# Designing a minibinder for a CbbY family protein

This site on a CbbY family protein from Alphaproteobacteria posed a problem of mixed chemistry. Aliphatic and aromatic side chains lay among charged ones, spread over two helices, a loop and a strand. A binder for such a surface has to cover the nonpolar groups while paying for any water it strips from their polar neighbours.

Target sequence: MSYKAVLFGSIGTLAETSDLQRDAFNEAFKISGLDWFWDEDIYRKLLSKSGGTTRINDYAKDTSIEIDGKKIRNLKTKIFNEYLNKHKVEPRDGVKEIIQFCKKNKIKIGLASSTTSNNINSIFNSLRGRIEKKDFDFIGNNEFILREKPYPDIYNYALKYLNINSEECVAIEDTEESLNSALSADIKCIAFPGKYHTQYEFDGNYLKVNKLSKKIFNK

Starting minibinder, 64 residues: SFDLNAQRMADFRELKRAFDKFRKTGDTKEVEAVVEKLSAITTNEYLIWLLDFVRREVAAFKAQ

This is the structural model for those sequences.
């Protein structure tokens, strides 16, 4: 049985944006009047705790400073999108090769991300000339799901949109929480950790790679 | 075909708002009414699938 689709789970599986995201957090803190600065060591530590969107609030508890975490997170996201609109980013290792392999072999390509359309538009602008929206048969966003990751909702939507079975897909995810979303949809998932998530920070029994290759399609 | 136009997007957003309220409050009445209304009018396959899913989630909640 051959695979009919690959599903990239996030914009972080297409491009390495970790330093731009850290810079956006630090700028949001500065604009908010906070005396916080997340260097690489601090940022790596915060990401290793996992848990998605609550890092600002968790960090604030450690400092005993009361803040509006939602306001700061929204400001960070705005700044991050501005950075993506100003900067070209490089595709991650093996991503372009996988896209070309899939096109040659008529394997559908999806982005099973549940972020905002604006964030998706910003990443494709920053990837222009390297990876394009037209390379994808499916691009998800938060307008089509009832529940965010780690719930399987975006993956179930992708399967129905592409008219394929879960066993005909392989997914690629850069965090354990998001990888669990794919597994909850019964989709085989490759762990593809980013710069600040080392391979040993994925505690499950997953195939973990630092570079994508056609070997992700081996059964 | 599996797509959403402007009216179907409005229907999806109504369902999502009602489902989110159900998850936050445990009140099943509004989400059940929205499921019943949309089930009577939609022919969109994805919305039908979502309505069935929401119906099962509400039923599971009531059975607890």
């Amino acid at each position: 049985m051959s695979y009919k689709a690959v599903l990239f789970g996030s914009i972080g599986t297409l491009a390495e944006t970790s330093d731009l995201q850290r810079d956006a957090f630090n700028e949001a803190f500065k604009i908010s009047g906070l005396d916080w600065f997340w260097d690489e060591d601090i940022y790596r530590k915060l990401l290793s705790k996992s848990g998605g969107t609550t890092r600002i609030n968790d960090y604030a508890k450690d400092t005993s400073i009361e803040i509006d975490g939602k306001k700061i997170r929204n400001l960070k996201t705005k700044i991050f999108n501005e950075y993506l609109n100003k900067h070209k980013v490089e595709p991650r290792d093996g991503v372009k090769e996988i896209i070309q392999f899939c096109k040659k072999n008529k394997i559908k390509i999806g982005l099973a991300s549940s972020t905002t359309s604006n964030n998706i538009n910003s990443i494709f602008n920053s990837l222009r000339g390297r990876i394009e929206k037209k390379d994808f048969d499916f691009i998800g966003n938060n307008e089509f799901i009832l529940r965010e990751k780690p719930y399987p909702d975006i993956y179930n939507y992708a399967l129905k949109y592409l008219n394929i079975n879960s066993e005909e897909c392989v997914a690629i995810e850069d965090t354990e929480e998001s990888l669990n979303s794919a597994l909850s949809a019964d989709i085989k998932c490759i762990a593809f950790p980013g710069k600040y998530h080392t391979q040993y920070e994925f505690d499950g029994n997953y195939l973990k790679v630092n570079k994508l290759s056609k070997k992700i399609f081996n059964k | 075909s599996f797509d959403l136009n402007a009216q179907r997007m409005a229907d999806f957003r109504e369902l999502k708002r009602a489902f989110d309220k159900f998850r936050k409050t445990g009140d099943t009445k509004e989400v059940e009414a929205v499921v019943e209304k949309l089930s009577a009018i939609t022919t969109n396959e994805y919305l039908i699938w979502l309505l069935d899913f929401v119906r099962r989630e509400v039923a599971a909640f009531k059975a607890q």

Every structure and binding outcome described here was computed, not measured.

The starting binder reached the target through its N-terminal loop, helix 1 and helix 3. Binder Phe2 lay against target Tyr157, Lys160 and Tyr161. Helix 1 ran along the target from Glu143 to Arg147, while helix 3 met that same stretch and the target helix bearing Tyr157. Each round changed the best design so far, and only improvements were carried forward.

## Helices 1 and 3 along the target's Glu143 to Tyr151 segment

Round 1 introduced M9W in helix 1, which was predicted to weaken binding. Binder Met9 had packed against target Glu143. The tryptophan kept that contact and also reached target Phe144, while binder Lys16 gained a hydrogen bond to the backbone of target Ile145. These added contacts did not explain the decline, a reminder that touching more of the target need not help. Met9 stayed.

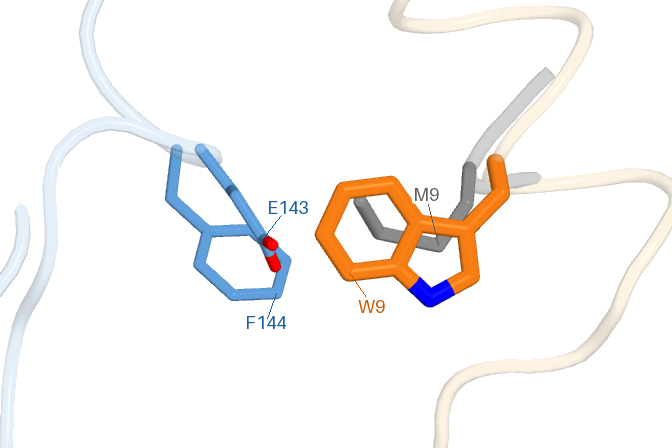
M9W beside target Glu143 and Phe144, with the old side chain in gray, the new one in orange and target residues in blue. Throughout, dashed lines are the polar contacts of just the one model drawn; the text goes by what most predictions agree on, which may be fewer bonds.

In round 2, R23Y left predicted binding about the same. Binder Arg23, farther along helix 1, had rested against target Arg147, whereas the tyrosine hydrogen-bonded to target Tyr151. One interaction seemed to have been traded for another of similar worth, and the mutation was not kept.

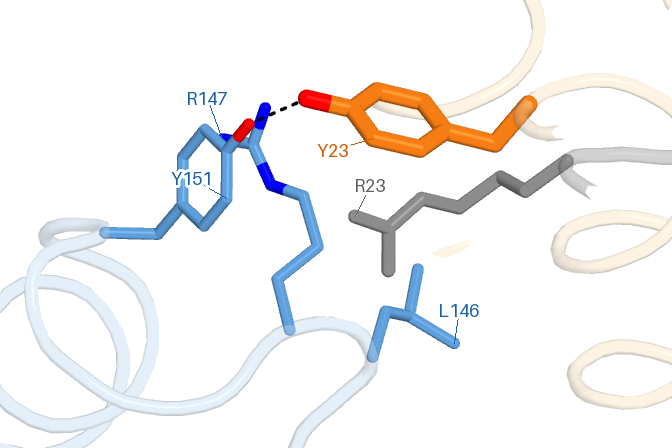
R23Y with target Leu146, Arg147 and Tyr151.

Round 3 tested F53D in helix 3 and produced no appreciable change in predicted binding. The ring of binder Phe53 had covered target Leu146 and Arg147. Aspartate gave up that packing for a salt bridge to Arg147, and the positive charge of binder Arg23 now sat close to the same target arginine. The new attraction may only have balanced the lost packing and added repulsion. Phe53 was retained.

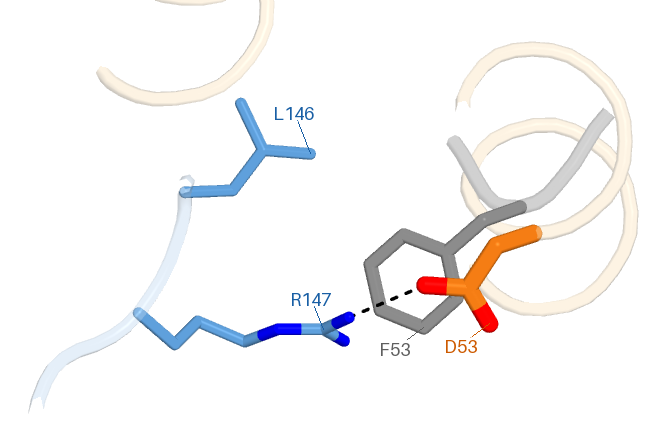
F53D next to target Leu146 and Arg147.

## The patch around target Glu143, Phe144 and Tyr157

Y46L, the helix 3 mutation of round 4, was predicted to strengthen binding. Binder Tyr46 had hydrogen-bonded to the backbone of target Phe144 and leaned on target Tyr157. Leucine could not form that bond, but it packed against both aromatic residues. Binder Trp49 also came into contact with target Tyr157, while binder Phe2 left it and binder Phe12 lost touch with target Leu146. A better nonpolar fit plausibly outweighed these losses, and Y46L was carried forward.

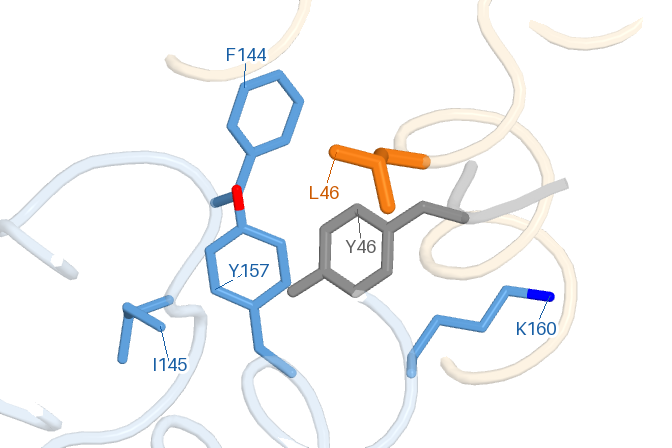
Y46L among target Phe144, Ile145, Tyr157 and Lys160.

Round 5 combined M9R/L46H, and the pair was predicted to strengthen binding. Binder Met9, which by then touched target Glu143 and Phe144, gave way to an arginine that lay along Glu143 and formed a salt bridge with it. Binder His46 preserved the leucine's packing against target Phe144 and Tyr157 and restored the hydrogen bond to the Phe144 backbone.

Elsewhere, binder Phe2 reached target Ile139, binder Phe12 exchanged target Phe144 for Leu146, and binder Arg13 paired with target Glu143. Both mutations added a polar interaction that suited their surroundings, but because they arrived together, neither could be credited alone. The double mutant became the best design so far.

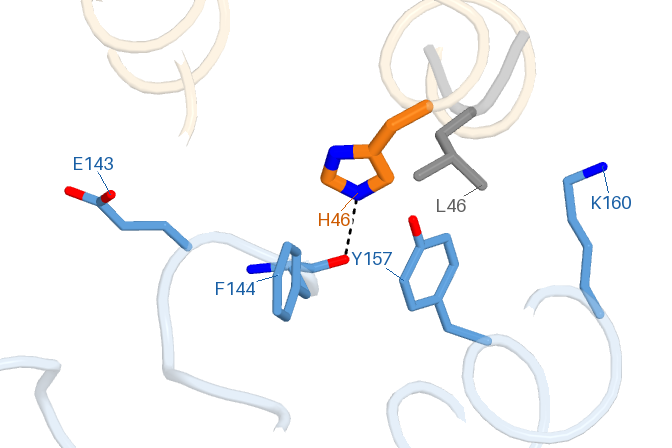
L46H with target Glu143, Phe144, Tyr157 and Lys160.

## The interface margins near target Leu146 and Glu143

In round 6, D20K in helix 1 was predicted to weaken binding sharply. Binder Asp20 had only grazed target Leu146, and the lysine found no lasting partner, so the main changes lay around it. Binder Lys16 lost its hydrogen bond to the backbone of target Leu146 and paired with target Glu148, while binder Arg23 brought its charge close to target Arg147. Binder Phe2 also left target Ile139, and binder Arg13 lost its salt bridge to target Glu143.

Sitting about one helical turn from both Lys16 and Arg23, the binder's aspartate may have helped position those positive side chains. It was kept.

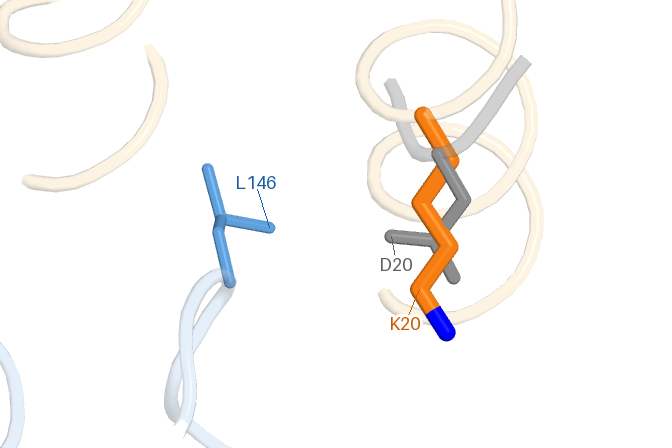
D20K near target Leu146.

Round 7 made L4F in the N-terminal loop, a mutation predicted to strengthen binding. Binder Leu4 had scarcely reached target Glu143, but the phenylalanine settled against both Glu143 and Phe144. Binder Arg8 gained a hydrogen bond to the backbone of target Glu143, and binder Leu15 met target Leu146. The larger, flatter side chain probably covered surface that leucine could not, and may have steadied helix 1. L4F joined the best design so far.

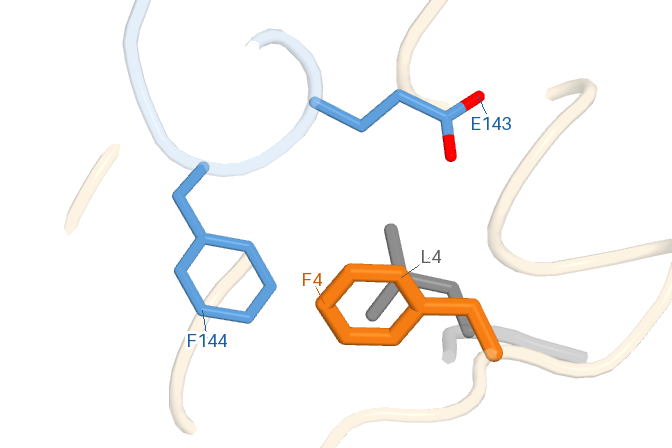
L4F alongside target Glu143 and Phe144.

Round 8 applied D20K to the design carrying Phe4, and it was again predicted to weaken binding greatly. Both aspartate and lysine merely brushed target Leu146. As before, binder Lys16 traded its bond to the target Leu146 backbone for a salt bridge with target Glu148, and binder Arg23 faced the like charge of target Arg147. Binder Arg8 also lost its new hydrogen bond. The repeated pattern supported an indirect role for Asp20, which remained in the binder.

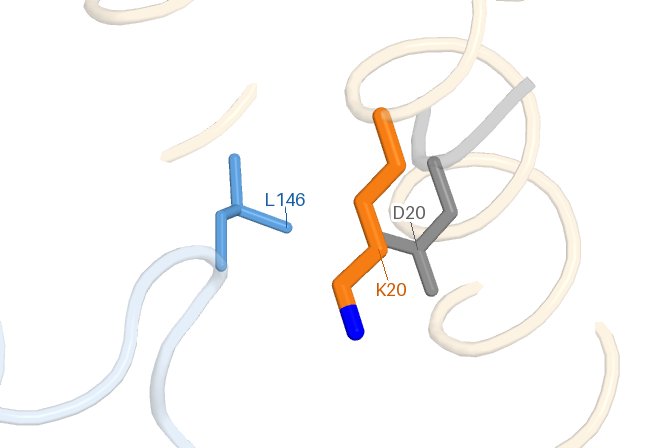
D20K and target Leu146.

## Helix 1 over target Glu143, Leu146 and Arg147

F19T, in round 9, was predicted to weaken binding severely. Binder Phe19 had lain across target Leu146 and Arg147, and with threonine there, the binder could not be placed reliably on the target. No new contacts could therefore be read. A short polar side chain presumably could not replace a ring covering both a leucine and an arginine, and the mutation was dropped.

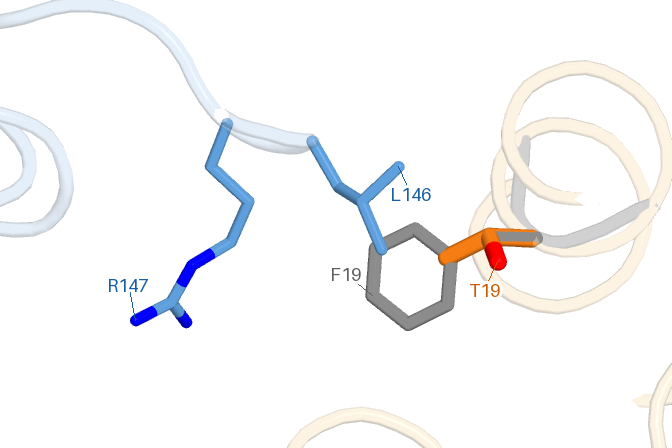
F19T, with the variant laid onto the earlier design's pose, beside target Leu146 and Arg147.

Round 10 tried R9Y, which was predicted to weaken binding by a wide margin. The tyrosine still touched target Glu143 but lacked the charge for the salt bridge that binder Arg9 had made. Binder Phe2 also parted from target Tyr161, and binder Arg8 lost its bond to the target Glu143 backbone. Packing alone appeared to be a poor substitute for charge pairing, so Arg9 stayed.

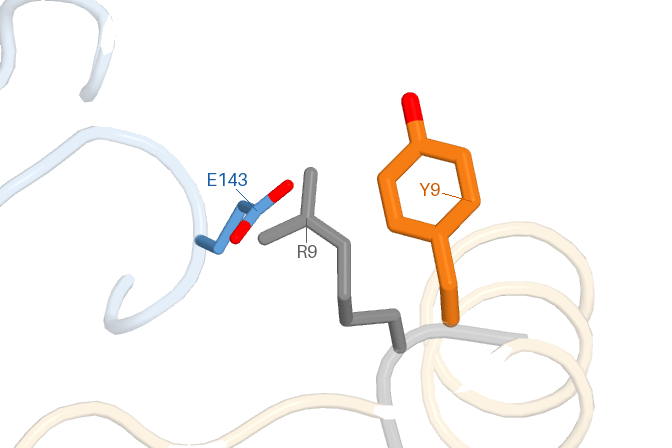
R9Y next to target Glu143.

With F19Y in round 11, predicted binding was essentially unchanged. Binder Tyr19 covered target Leu146 and Arg147 as phenylalanine had, although binder Phe2 lost contact with target Phe144, and binder Arg23 with target Arg147. Set against the threonine result, this suggested that the aromatic ring mattered and that an added hydroxyl was tolerated. The mutation was not adopted.

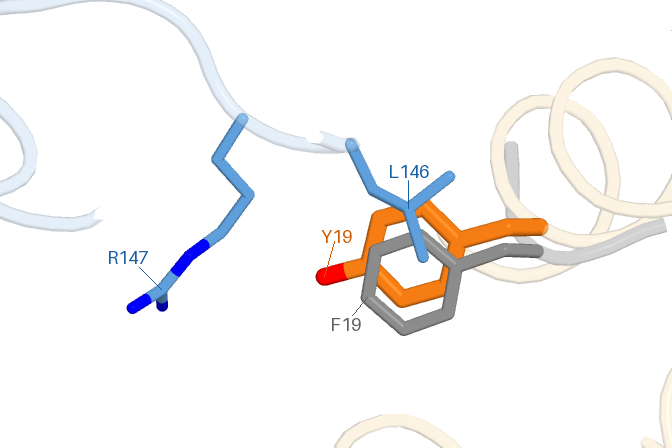
F19Y with target Leu146 and Arg147.

Round 12 brought R9H, and binding was predicted to weaken greatly. Histidine packed against target Glu143 and hydrogen-bonded to it, and binder Leu50 gained a contact with target Ile145, but the arginine's salt bridge was gone. Histidine is shorter and mostly uncharged at neutral pH, which suggested that reach and charge mattered more than simply donating a hydrogen bond. The binder kept Arg9.

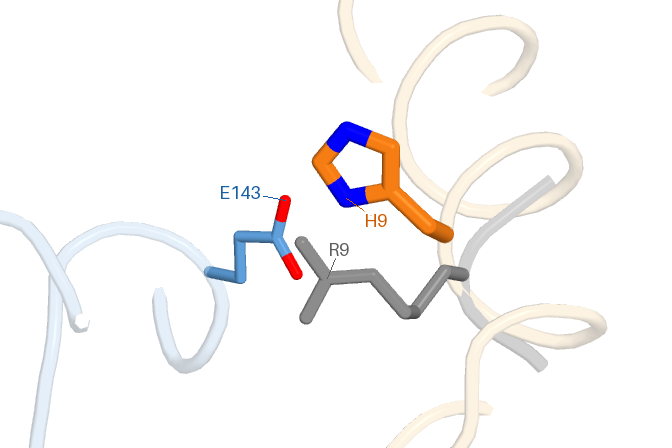
R9H beside target Glu143.

## Helix 3 and its neighbours on helix 1

The round 13 pair, F19V/F53W, was predicted to weaken binding drastically. Binder Phe19 and Phe53 had both pressed against target Leu146 and Arg147, one from each helix. The double mutant had no dependable bound arrangement and was discarded. Losing the ring at position 19 was a plausible cause, given F19T, but the bulkier Trp53 was never tested alone and could have contributed.

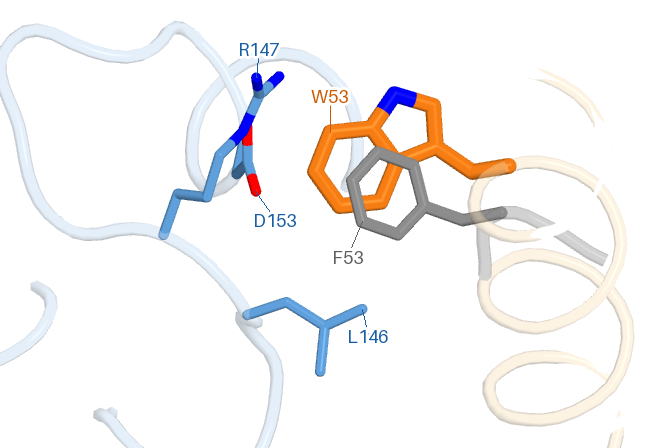
F53W with target Leu146, Arg147 and Asp153.

In round 14, H46N was predicted to weaken binding substantially. Asparagine stayed against target Phe144 but lost the histidine's bond to its backbone, and it hydrogen-bonded to target Tyr157 instead of packing there. Binder Phe2 came away from target Phe138, Ile139 and Phe144. A new salt bridge from binder Arg8 to target Glu143 did not compensate, nor did contacts from binder Leu50 to target Phe144 and Ile145.

Leucine had done well at position 46 without the backbone bond, so lost packing seemed the likelier explanation. His46 was retained.

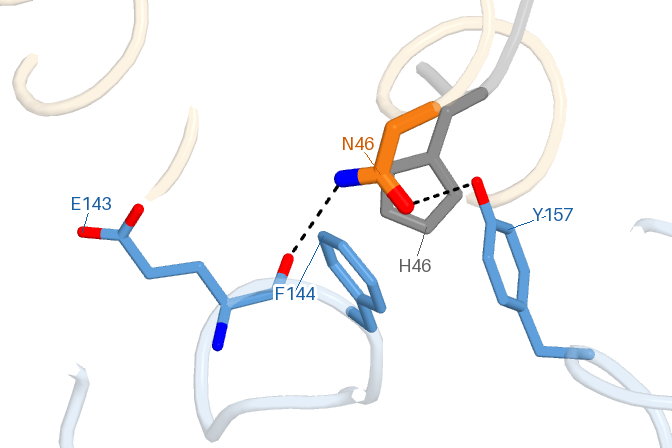
H46N among target Glu143, Phe144 and Tyr157.

## The N-terminal loop and the polar side chains of helix 1

Round 15 tested D3E, which had no clear effect on predicted binding. Neither binder Asp3 nor the longer glutamate made a persistent contact with the target from this loop position, and the charge was the same. The mutation was set aside.

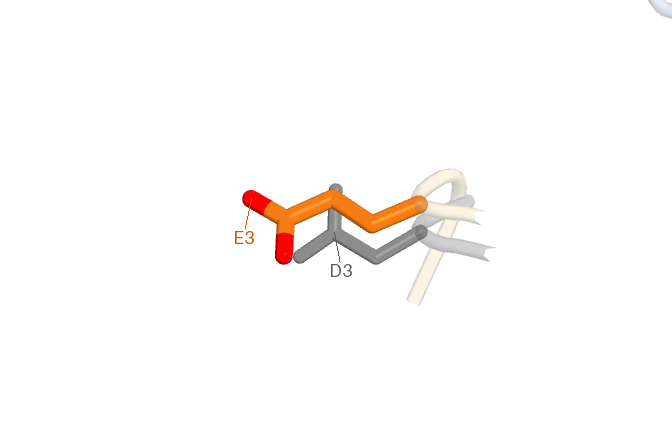
D3E, with no target residue close enough to be drawn.

R9H/R23I followed in round 16 and was predicted to weaken binding sharply. Binder His9 again kept the packing against target Glu143 but offered a hydrogen bond in place of the salt bridge. Binder Arg23 had by then both touched target Arg147 and hydrogen-bonded to target Tyr151, whereas isoleucine held no stable contact. Binder Phe2 also left target Tyr161, and binder Phe12 left target Ile145. Since R9H alone had caused a large decline, the cost of R23I could not be separated out. Neither was kept.

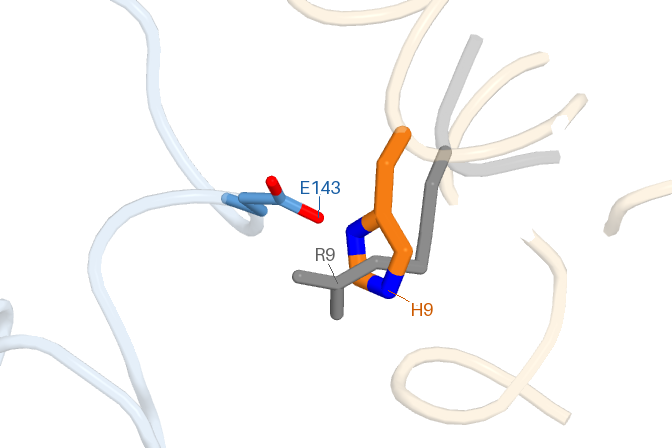
R9H and target Glu143.

Round 17 introduced S1N, and predicted binding held about level. At the tip of the binder's N-terminal loop, neither serine nor asparagine engaged the target consistently, so Ser1 remained.

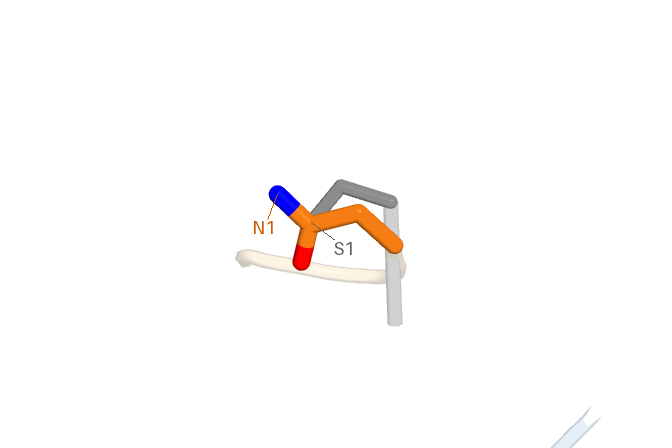
S1N, with no target residue near enough to be shown.

## The whole interface

The best design overall came from round 7 and carried L4F/M9R/Y46H relative to the start. It was predicted to bind far more strongly than the starting design, and its interface was modelled with confidence.

Final sequence: SFDFNAQRRADFRELKRAFDKFRKTGDTKEVEAVVEKLSAITTNEHLIWLLDFVRREVAAFKAQ

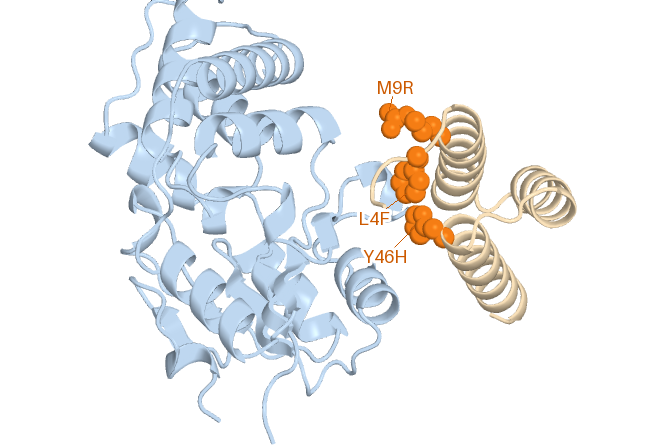
The final complex, with the target in pale blue, the binder in pale orange and the side chains changed by L4F/M9R/Y46H as orange spheres.

The predictions favored a binder that covered the target's Glu143 to Arg147 stretch with nonpolar side chains while pairing with its charges and backbone. Target Leu146 and Arg147 called for an aromatic ring at binder position 19, either phenylalanine or tyrosine. Binder Phe12, Leu15, Leu50 and Phe53 also surrounded target Leu146, binder Lys16 bonded to its backbone, and binder Glu57 paired with target Arg147, although most of these positions were never varied.

Around target Glu143 and Phe144, the predictions favored a long, positive arginine at binder position 9 and phenylalanine over leucine at position 4. Position 46 did best with a side chain that packed against both target Phe144 and Tyr157, as leucine and histidine did, with histidine adding a backbone hydrogen bond.

The changes to avoid, on these predictions, were a small side chain at binder position 19, an uncharged ring at position 9, asparagine at position 46, and lysine in place of Asp20, whose negative charge appeared to matter even though it hardly met the target.